A nanobody for the small subunit of acetolactate synthase

The chemical problem at this site is its mixture. Exposed greasy side chains sit among charges of both signs and a few polar groups, so a binder has to cover the nonpolar part without stranding a charge or leaving a polar group unsatisfied. The target is the acetolactate synthase small subunit from Tamilnaduibacter salinus, the regulatory partner of an enzyme in branched-chain amino acid synthesis; the chain used here may be only one domain of it. The binder is a nanobody, a single antibody domain that makes contact through three loops, CDR1, CDR2 and CDR3. No laboratory binding data stand behind this page: structures and outcomes alike are computed.

Target sequence: MTEFGHQHRFHCIMQDEPAAMERLCQVVRVRGFRLEALAMGRDAGRLTLAFTATGQRSPAMLQSQLEKLISVESVTCAPPESARQTA

Starting nanobody sequence: QVQLVESGGGSVQAGGSLRLSCAASGSTSSIKAMGWFRQAPGKEREGVAALKTSVGVAYYADSVKGRFTVSLDNAKNTVYLQMNSLKPEDTALYYCAARERPGRYNVNENEYKYWGQGTQVTVSA

Structure prediction before any mutation:
């Protein structure tokens, strides 16, 4: 495992609004991450997103930026191989 | 057409609690979100928490997560900010704000049209 191109898995619940997923994707890109995979489902007027993003920046920072989006209800970072957050 | 009045500010020792209130009056049916902002001396104003009024979903800044809770009493058109485990760095002038448009971000000042005059919160060590 290296500090370059680490994979991070995220789960996000959003309100099902126009352009909600596109705005999420834009934030991921602007913050220096690359989307590797994205799965979307719909449930009771909400979007559930599971996605994998690679990058060298903190996944906690990305989570914080995504949470600022008004359509986002929650974001969690799942630990596929490492849950440790460097201090 | 919307007026906001904050109350509940004051002085408290670190570890204490305060509850801020923001009563909205006027054309309140047009409000889509209400938020709390704060400005410490010598710093830029920052977003603290926000609430989307139609769905009751809250946002919290990282610095206050787990300590602050925002809630809404629709019957009174009043939003509350419960502040627990207060720290000296929470000392600031706290503003309530409201907006009529959904916007893109929970706590972007430019998306908020209506502002209260602020209530001072002072947390001593």
């Amino acid at each position: 495992m290296t500090e370059f191109g680490h994979q991070h898995r995220f789960h996000c619940i959003m309100q099902d609004e126009p352009a909600a997923m596109e705005r999420l994707c834009q934030v991921v890109r602007v913050r220096g991450f690359r989307l590797e995979a994205l799965a979307m489902g719909r449930d009771a007027g909400r979007l559930t997103l599971a996605f994998t993003a690679t990058g060298q920046r903190s996944p906690a920072m990305l989570q914080s930026q995504l949470e600022k989006l008004i359509s986002v209800e929650s974001v969690t970072c799942a630990p596929p191989e490492s849950a440790r957050q460097t201090a | 057409q919307v007026q906001l009045v904050e109350s509940g500010g004051g002085s408290v020792q670190a570890g204490g609690s305060l509850r801020l209130s923001c009563a909205a009056s006027g054309s309140t049916s047009s409000i889509k979100a209400m938020g709390w902002f704060r400005q410490a001396p010598g710093k830029e104003r920052e977003g603290v928490a926000a609430l989307k009024t139609s769905v009751g979903v809250a946002y919290y800044a990282d610095s206050v997560k787990g300590r602050f809770t925002v809630s809404l009493d629709n019957a009174k058109n009043t939003v509350y900010l419960q502040m627990n485990s207060l720290k000296p760095e929470d000392t600031a002038l706290y503003y309530c704000a409201a907006r009529e448009r959904p916007g893109r971000y929970n706590v972007n000042e430019n998306e908020y049209k209506y502002w209260g005059q602020g209530t001072q919160v002072t947390v001593s060590a």

Residues are numbered sequentially along each chain as shown, not by an antibody scheme. On the target, Arg23, Gln26, Val27, Ser64, Gln65, Glu67 and Lys68 lie in helices, Gln15 and Glu73 in strands, and Glu17, Leu69, Ile70, Ser71 and Val72 in loops. On the binder, the swaps fall in CDR1 (residue 32), CDR2 (52 to 59) and CDR3 (99 to 106). The starting design is the first reference, and the model cannot place it on the target with any confidence.

The first mutant carries P102Y, R104W and N106V, all in CDR3. Predicted binding change against the reference: an increase, so it becomes the new reference. The old contacts cannot be read, but the new ones can. Tyr102 hydrogen-bonds to the target's Gln15 and lies against Gln15, Glu17 and Ile70. Trp104 covers target residues Arg23, Gln26 and Leu69, and its backbone pairs with that of Ile70. Val106 touches Ile70 and pairs backbone to backbone with Lys68. Three larger or greasier side chains probably suit the nonpolar part of the site, though the gain cannot be divided among them.

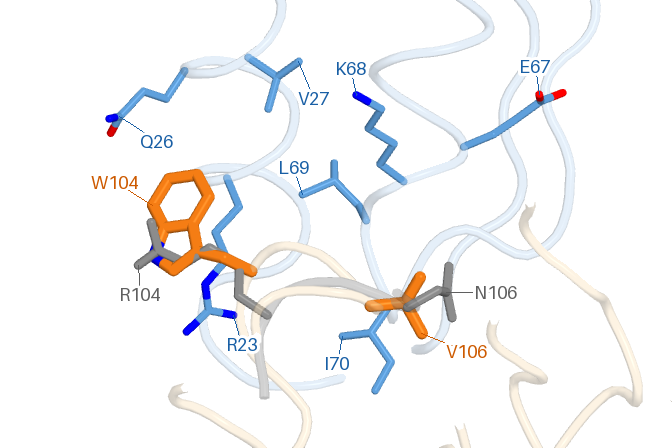
R104W and N106V in close-up, with the old side chains gray, the new ones orange and the target's residues blue, among them Arg23, Gln26, Lys68, Leu69 and Ile70. In every panel, a dashed line is a polar contact in that particular model; only those that persist from model to model count as bonds in the text.

The next mutant combines V55Y and V57T in CDR2 with G103A in CDR3. Carrying them, the binder is predicted to attach to the target far less firmly, and the reference stays. In the reference, Val55 rests on the target's Glu73, Val57 only grazes that residue, and Gly103 lightly meets Glu17, Arg23 and Ile70. The mutant has no dependable placement, so none of its contacts can be compared, and the three swaps cannot be told apart.

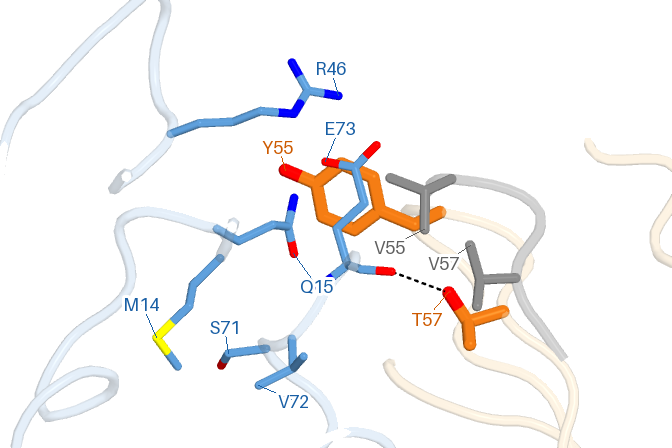
V55Y and V57T in close-up, with target residues Gln15, Ser71, Val72 and Glu73 among those drawn.

R99F changes one residue near the start of CDR3. Following this swap, the binder is predicted to bind the target about as tightly as the reference, which is kept. Arg99 lies against the target's Ile70, and so does Phe99, but the whole pose shifts. The binder's Lys32 gains a salt bridge with Glu17 and a contact with Ile70, and Val106 now also touches Lys68. In exchange, Tyr102 loses its hydrogen bond to Gln15 and its contacts with Gln15 and Glu17. These gains and losses may roughly cancel.

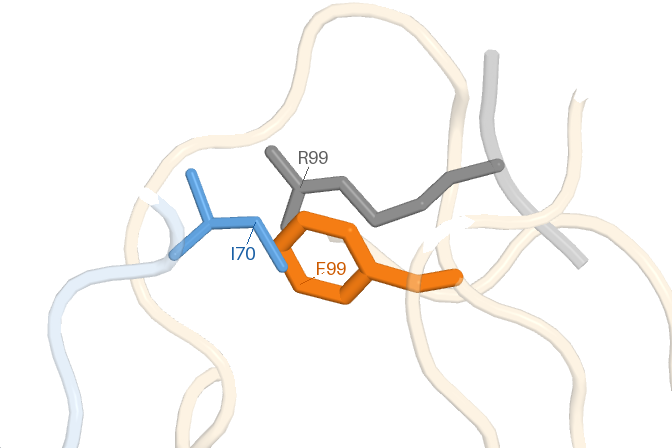
R99F in close-up, with the target's Ile70.

G103D puts an acid in the middle of CDR3. Predicted binding change: a large decrease, so the reference is unchanged. Gly103 has no side chain and makes only light contact with the target's Glu17, Arg23 and Ile70. An aspartate might be expected to welcome Arg23, yet the model finds no trustworthy pose for it. One plausible reading is that this spot has little room for any side chain.

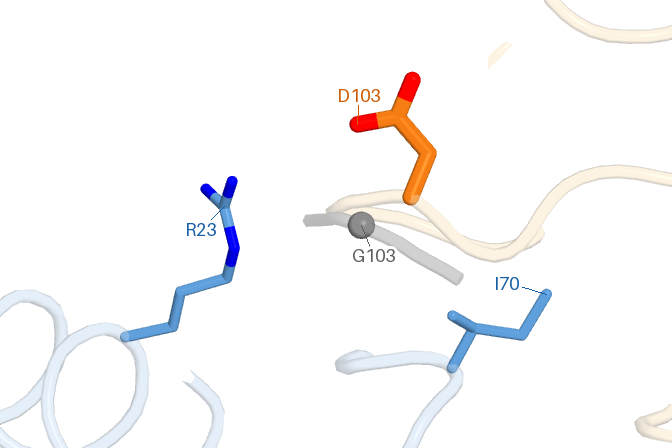
G103D in close-up, with target residues Arg23 and Ile70.

V106R acts at the far end of the CDR3 contact. Carrying it, the binder is predicted to hold the target far less firmly, and it is not carried forward. In the reference, Val106 covers the target's Ile70 while its backbone pairs with Lys68. Arginine is longer and positively charged, so repulsion from Lys68 is a likely part of the trouble, although the mutant's own contacts cannot be resolved.

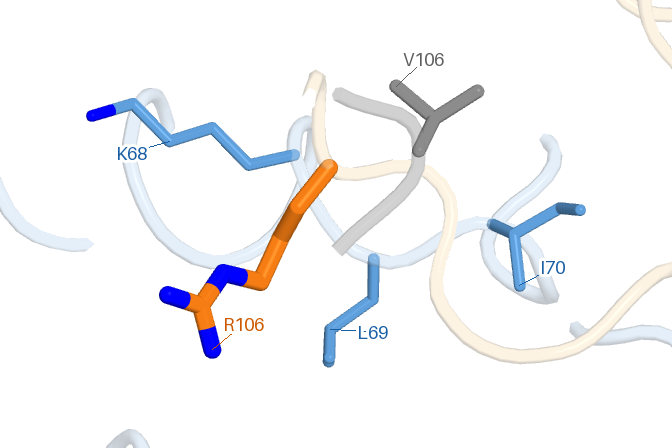
V106R laid onto the earlier design's pose, with target residues Lys68, Leu69 and Ile70.

Another CDR3 mutant joins R101Q, G103R and Y105R. Following these swaps, the binder is predicted to bind the target much less tightly, and the reference stands. Arg101 has only a slight contact with the target's Ile70, and Gly103 is the same lightly placed glycine as before. Tyr105 does more, lying over Val27, Lys68 and Leu69. A new arginine there would face a lysine of like charge, which may hurt, but the three swaps arrive together and the model offers no reliable pose to separate them.

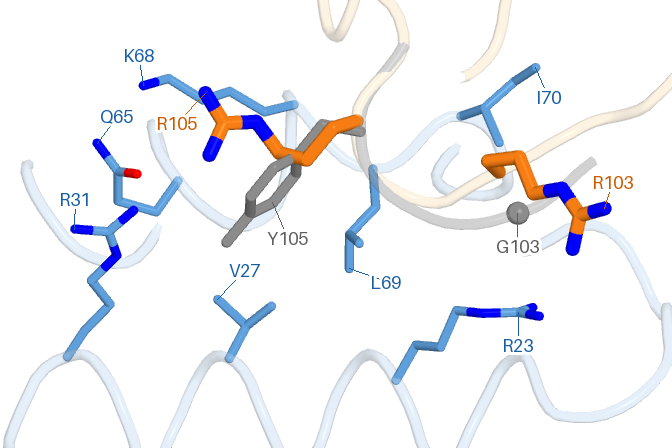
Y105R and G103R laid onto the earlier design's pose, with target residues Arg23, Val27, Lys68, Leu69 and Ile70 among those drawn.

K52F and Y59R in CDR2 come with Y102W in CDR3. Predicted binding change: a large decrease, and the reference remains. The side chain of Lys52 is busy in the reference, hydrogen-bonding to the backbone of the target's Glu67, Leu69 and Val72 while also touching Ile70. Tyr59 leans on Lys68, and Tyr102 serves Gln15, Glu17 and Ile70. Phenylalanine cannot replace the hydrogen bonds of Lys52, which may matter, but this mutant does not show which swap does the harm.

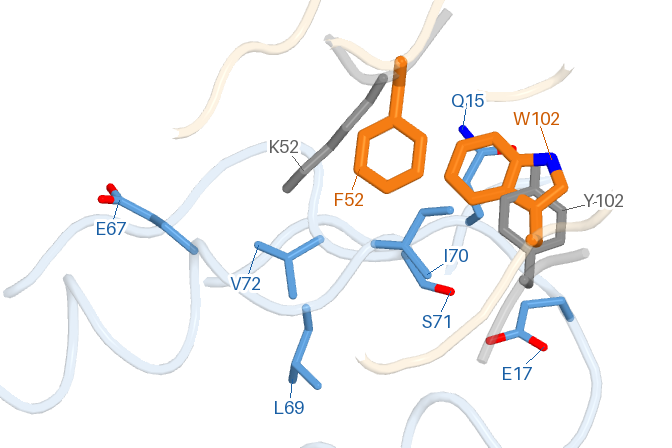
Y102W and K52F laid onto the earlier design's pose, with target residues Gln15, Glu17, Glu67, Leu69, Ile70 and Val72 among those drawn.

Y105D replaces an aromatic ring in CDR3 with an acid. Carrying it, the binder is predicted to attach to the target more firmly, and it becomes the reference. Tyr105 covers Val27, Lys68 and Leu69 on the target; Asp105 keeps only Lys68, where its negative charge probably suits the lysine. Elsewhere Val55 reaches Gln15, Tyr102 reaches Ser71, and the backbone of Gly103 pairs with that of Ile70, while Trp104 gives up its own backbone bond with Ile70.

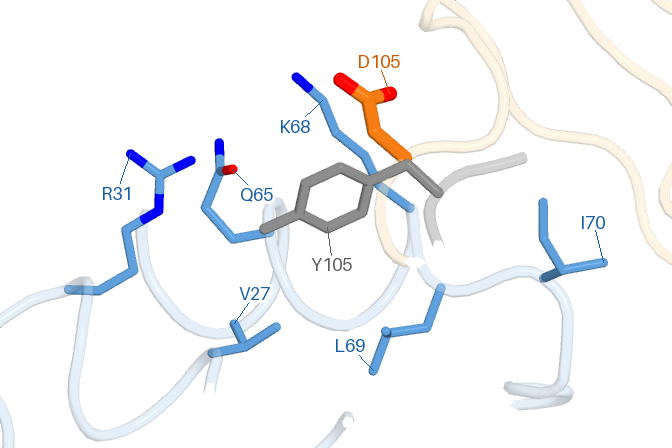
Y105D in close-up, with target residues Val27, Lys68, Leu69 and Ile70 among those drawn.

K52W tests the CDR2 lysine alone. Following this swap, the binder is predicted to bind the target far less tightly, so the reference holds. Lys52 reaches three backbone positions on the target, at Glu67, Leu69 and Val72, and rests on Ile70. Tryptophan is large and aromatic but lacks the lysine's charged amine, and losing that group is the likely cost. No pose for the mutant is firm enough to show what replaces it.

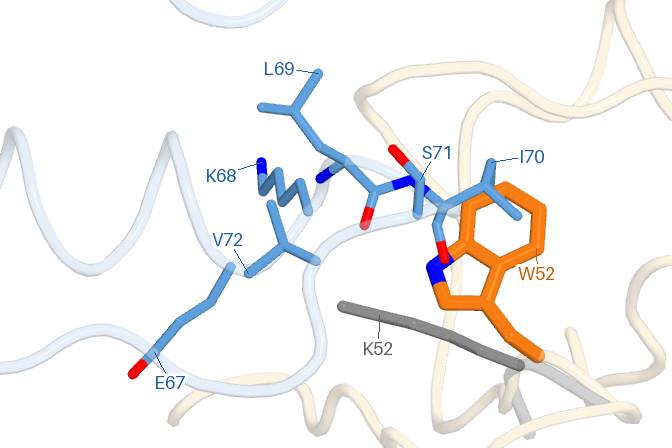
K52W laid onto the earlier design's pose, with target residues Glu67, Leu69, Ile70 and Val72 among those drawn.

K52I tries a smaller, purely nonpolar side chain at the same place. Predicted binding change: a large decrease, with the reference kept. Isoleucine could still touch the target's Ile70 in principle, but it cannot form hydrogen bonds to the backbone of Glu67, Leu69 and Val72. That loss probably outweighs any greasy contact, though again the mutant's placement is too uncertain to check.

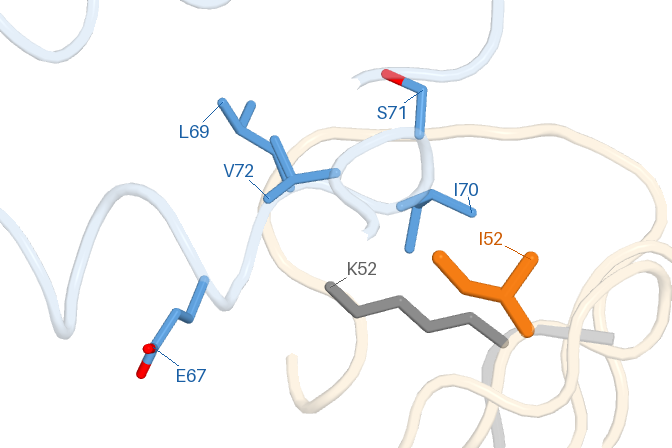
K52I laid onto the earlier design's pose, with target residues Glu67, Leu69, Ile70 and Val72 among those drawn.

V55G and Y59N both trim CDR2. Carrying the pair, the binder is predicted to grip the target far less firmly, and the reference does not change. Val55 lies against the target's Gln15 and Ser71, and Tyr59 against Lys68. Glycine has no side chain to offer and asparagine is smaller than tyrosine and not aromatic, so lost contact surface is a fair guess. The swaps are not separated, and the mutant's pose is unresolved.

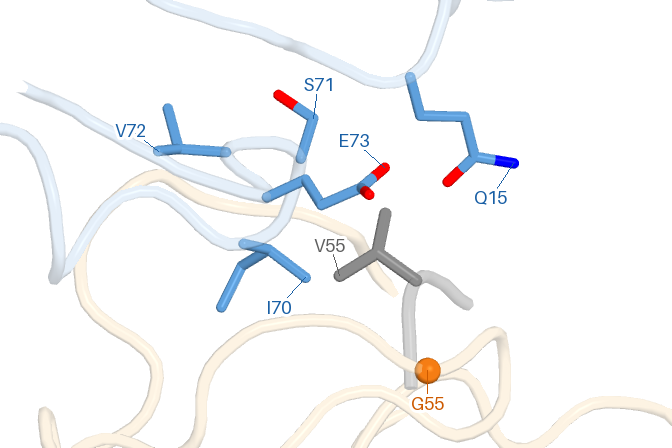
V55G laid onto the earlier design's pose, with target residues Gln15, Ser71 and Glu73 among those drawn.

K52R and S54T in CDR2 are combined with W104Y in CDR3. Following these swaps, the binder is predicted to bind the target far less tightly, and the reference remains. Lys52 holds the three backbone positions already described, Ser54 hydrogen-bonds to the target's Gln15, and Trp104 covers Arg23, Gln26 and Leu69 while its backbone pairs with Leu69. Arginine keeps the positive charge of lysine but is bulkier. With no secure pose, the contacts do not say which swap is at fault.

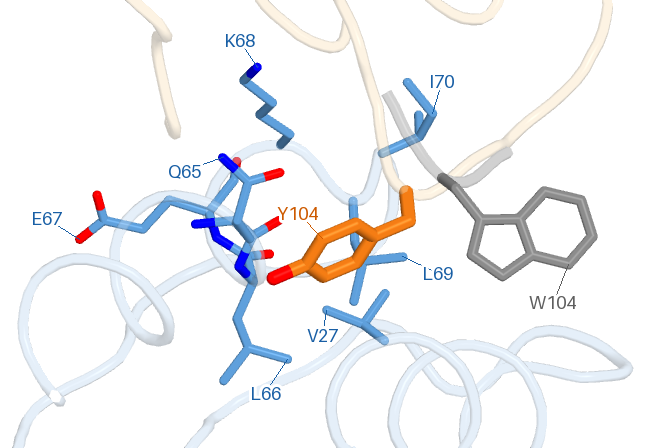
W104Y laid onto the earlier design's pose, with target residues Val27, Glu67, Lys68 and Leu69 among those drawn.

V55Y, R101K and V106W spread over CDR2 and CDR3. Predicted binding change: a large decrease, so the reference is retained. Val55 touches the target's Gln15 and Ser71, Arg101 only brushes Ile70, and Val106 fits against Lys68 and Ile70 with a backbone bond to Lys68. Two compact valines become bulky aromatics, which may crowd the interface, but the mutant cannot be placed reliably and no single swap can be blamed.

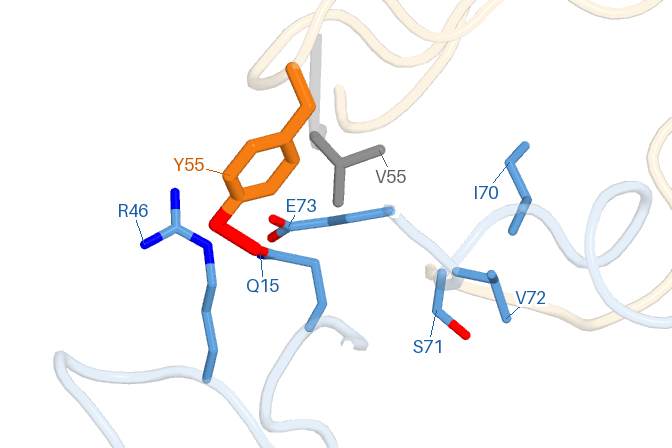
V55Y in close-up, with target residues Gln15, Ile70, Ser71 and Glu73 among those drawn.

W104Y now appears alone. Carrying it, the binder is predicted to attach to the target more firmly, and it becomes the reference. Trp104 covers the target's Arg23, Gln26 and Leu69; Tyr104 keeps all three, adds Val27 and gains a hydrogen bond to Gln26, while the backbone bond with Leu69 drops out. Tyrosine stays aromatic but brings a polar hydroxyl, which probably suits the glutamine. In the earlier trio, then, suspicion shifts towards K52R, S54T or the combination.

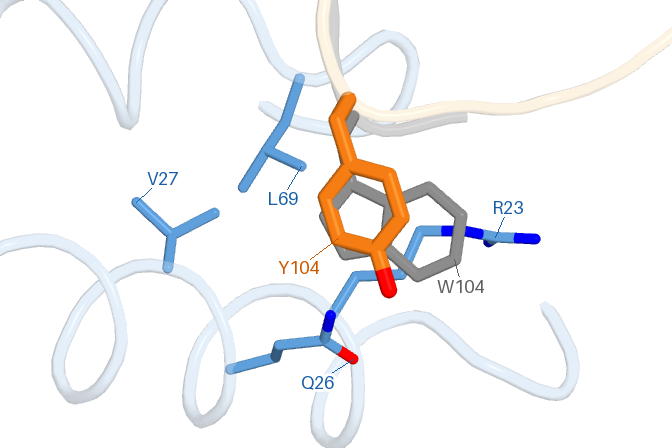
W104Y in close-up, with target residues Arg23, Gln26, Val27 and Leu69.

K32L in CDR1, K52L in CDR2 and R99W in CDR3 form the next mutant. Following these swaps, the binder is predicted to bind the target much less tightly, and the reference is kept. Lys32 has only a faint contact with the target's Ile70, and Arg99 rests on the same residue. Lys52 again supplies the hydrogen bonds to the backbone of Glu67, Leu69 and Val72, which leucine cannot make. That is a likely contributor, but the swaps come together and the pose is unclear.

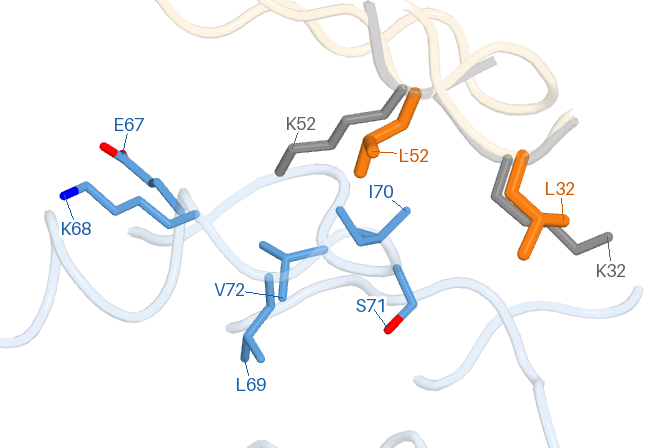
K52L and K32L laid onto the earlier design's pose, with target residues Glu67, Leu69, Ile70 and Val72 among those drawn.

K52Q, Y59E and R99I are combined across CDR2 and CDR3. Predicted binding change: a large decrease, leaving the reference in place. Glutamine is polar but lacks the charge of Lys52. Glutamate at 59 might seem a good match for the target's Lys68, which Tyr59 touches, and isoleucine could still meet Ile70 from position 99. Neither prospect rescues the mutant, and without a credible pose the contacts leave the cause open.

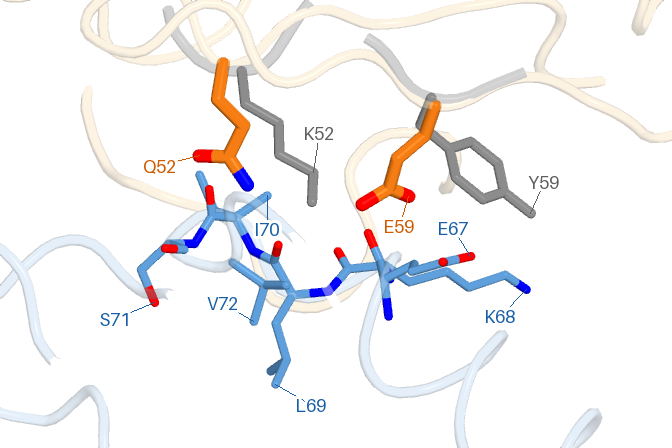
K52Q and Y59E laid onto the earlier design's pose, with target residues Glu67, Lys68, Leu69 and Val72 among those drawn.

R101D and Y102W are neighbours in CDR3. Carrying both, the binder is predicted to hold the target more firmly, and it becomes the reference. Residue 101 only skims the target's Ile70 before and after. Trp102 keeps the contacts of Tyr102 with Gln15, Glu17, Ile70 and Ser71, loses the hydrogen bond to Gln15, and gains one from its backbone to Arg23. Elsewhere, Ala33 meets Ile70, Tyr59 meets Glu67 and the backbone of Tyr104 pairs with Leu69, while Ser54 loses its bond to Gln15. Tryptophan's larger aromatic surface may help, but the pair shares the credit.

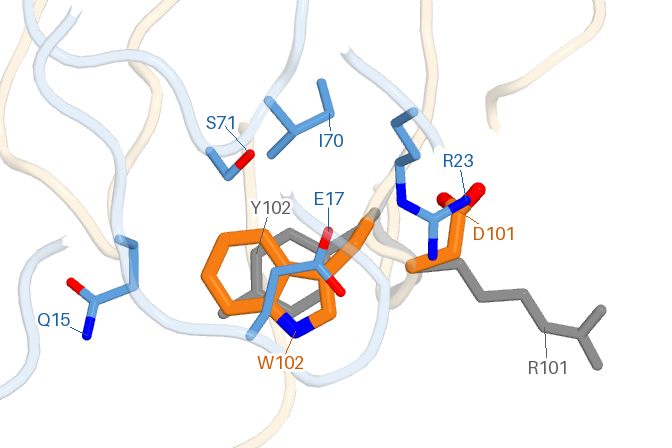
Y102W and R101D in close-up, with target residues Gln15, Glu17, Arg23, Ile70 and Ser71.

Y59W in CDR2 is paired with R99K in CDR3. Following these swaps, the binder is predicted to bind the target less tightly, and the reference stays. Trp59 still touches the target's Lys68 but loses Glu67, and Lys99 only skims Ile70, where Arg99 sits firmly. Ala33 also leaves Ile70, and the backbone bonds of Gly103 with Ile70 and Tyr104 with Leu69 disappear. The broad loss of contact fits the outcome, without showing which swap starts it.

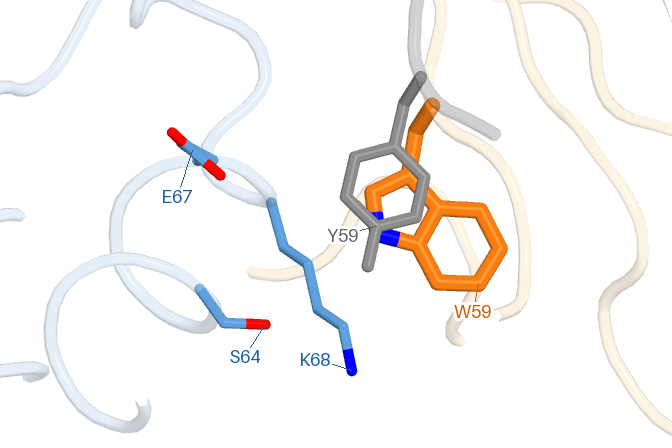
Y59W in close-up, with target residues Ser64, Glu67 and Lys68.

Y104V removes the aromatic ring at 104. Predicted binding change: about none, so the reference is not replaced. Val104 keeps the target's Arg23, Val27 and Leu69 but loses Gln26, the hydrogen bond to it and the backbone bond with Leu69; Asp105 also leaves Lys68. On contacts alone a decrease would be expected, so they do not explain this result.

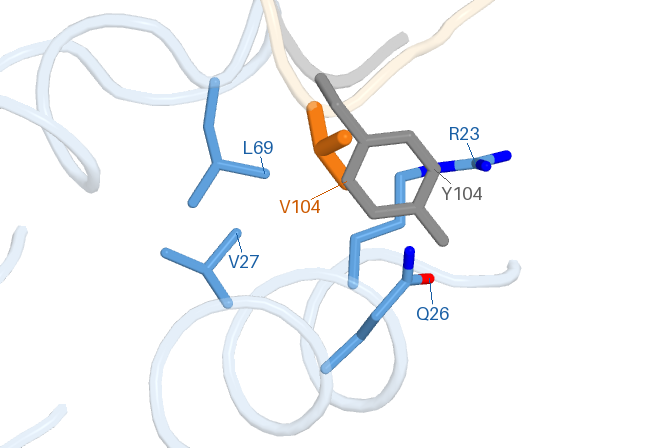
Y104V in close-up, with target residues Arg23, Gln26, Val27 and Leu69.

The overall best is therefore the mutant that brings in R101D and Y102W on top of the earlier gains. It is predicted to bind far better than the starting design, and its modelled pose is a confident one.

Final nanobody sequence: QVQLVESGGGSVQAGGSLRLSCAASGSTSSIKAMGWFRQAPGKEREGVAALKTSVGVAYYADSVKGRFTVSLDNAKNTVYLQMNSLKPEDTALYYCAAREDWGYDVVNENEYKYWGQGTQVTVSA

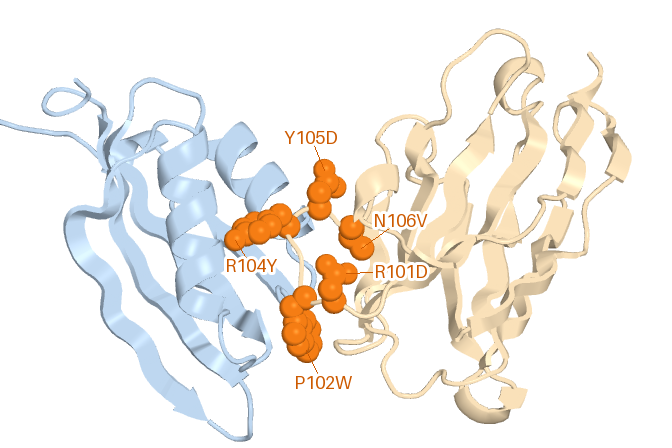
The whole final complex, with the target pale blue, the binder pale orange and the side chains that differ from the start shown as orange spheres.

What this target wants, as far as the predictions go, is a CDR3 that covers the ground from Gln15 to Lys68 and a CDR2 lysine that holds the backbone beside it. They favor keeping Lys52: tryptophan and isoleucine each fail badly alone, and every other replacement fails in company. A long, positively charged side chain fits that pattern, though arginine is never tested by itself.

In CDR3, the predictions favor a large aromatic at 102, against the target's Gln15, Glu17 and Ile70, although its swaps never come singly. At 104, tyrosine does better than tryptophan, but valine does about as well as tyrosine, so an aromatic there is helpful rather than essential. Position 105, facing Lys68, favors an acid over tyrosine; an added positive charge is best avoided, though arginine is seen there only in a trio. Position 106 favors compact, nonpolar valine, and arginine is clearly disfavored. Glycine looks right for 103: aspartate fails alone, and alanine and arginine fail in groups. Position 99 accepts phenylalanine as readily as arginine, both resting on Ile70, while its other swaps come only in losing combinations.

In CDR2, the predictions favor leaving Val55, Val57 and Tyr59 alone, since no mutant that changes them improves. That advice is softer, because none of the three is ever changed by itself.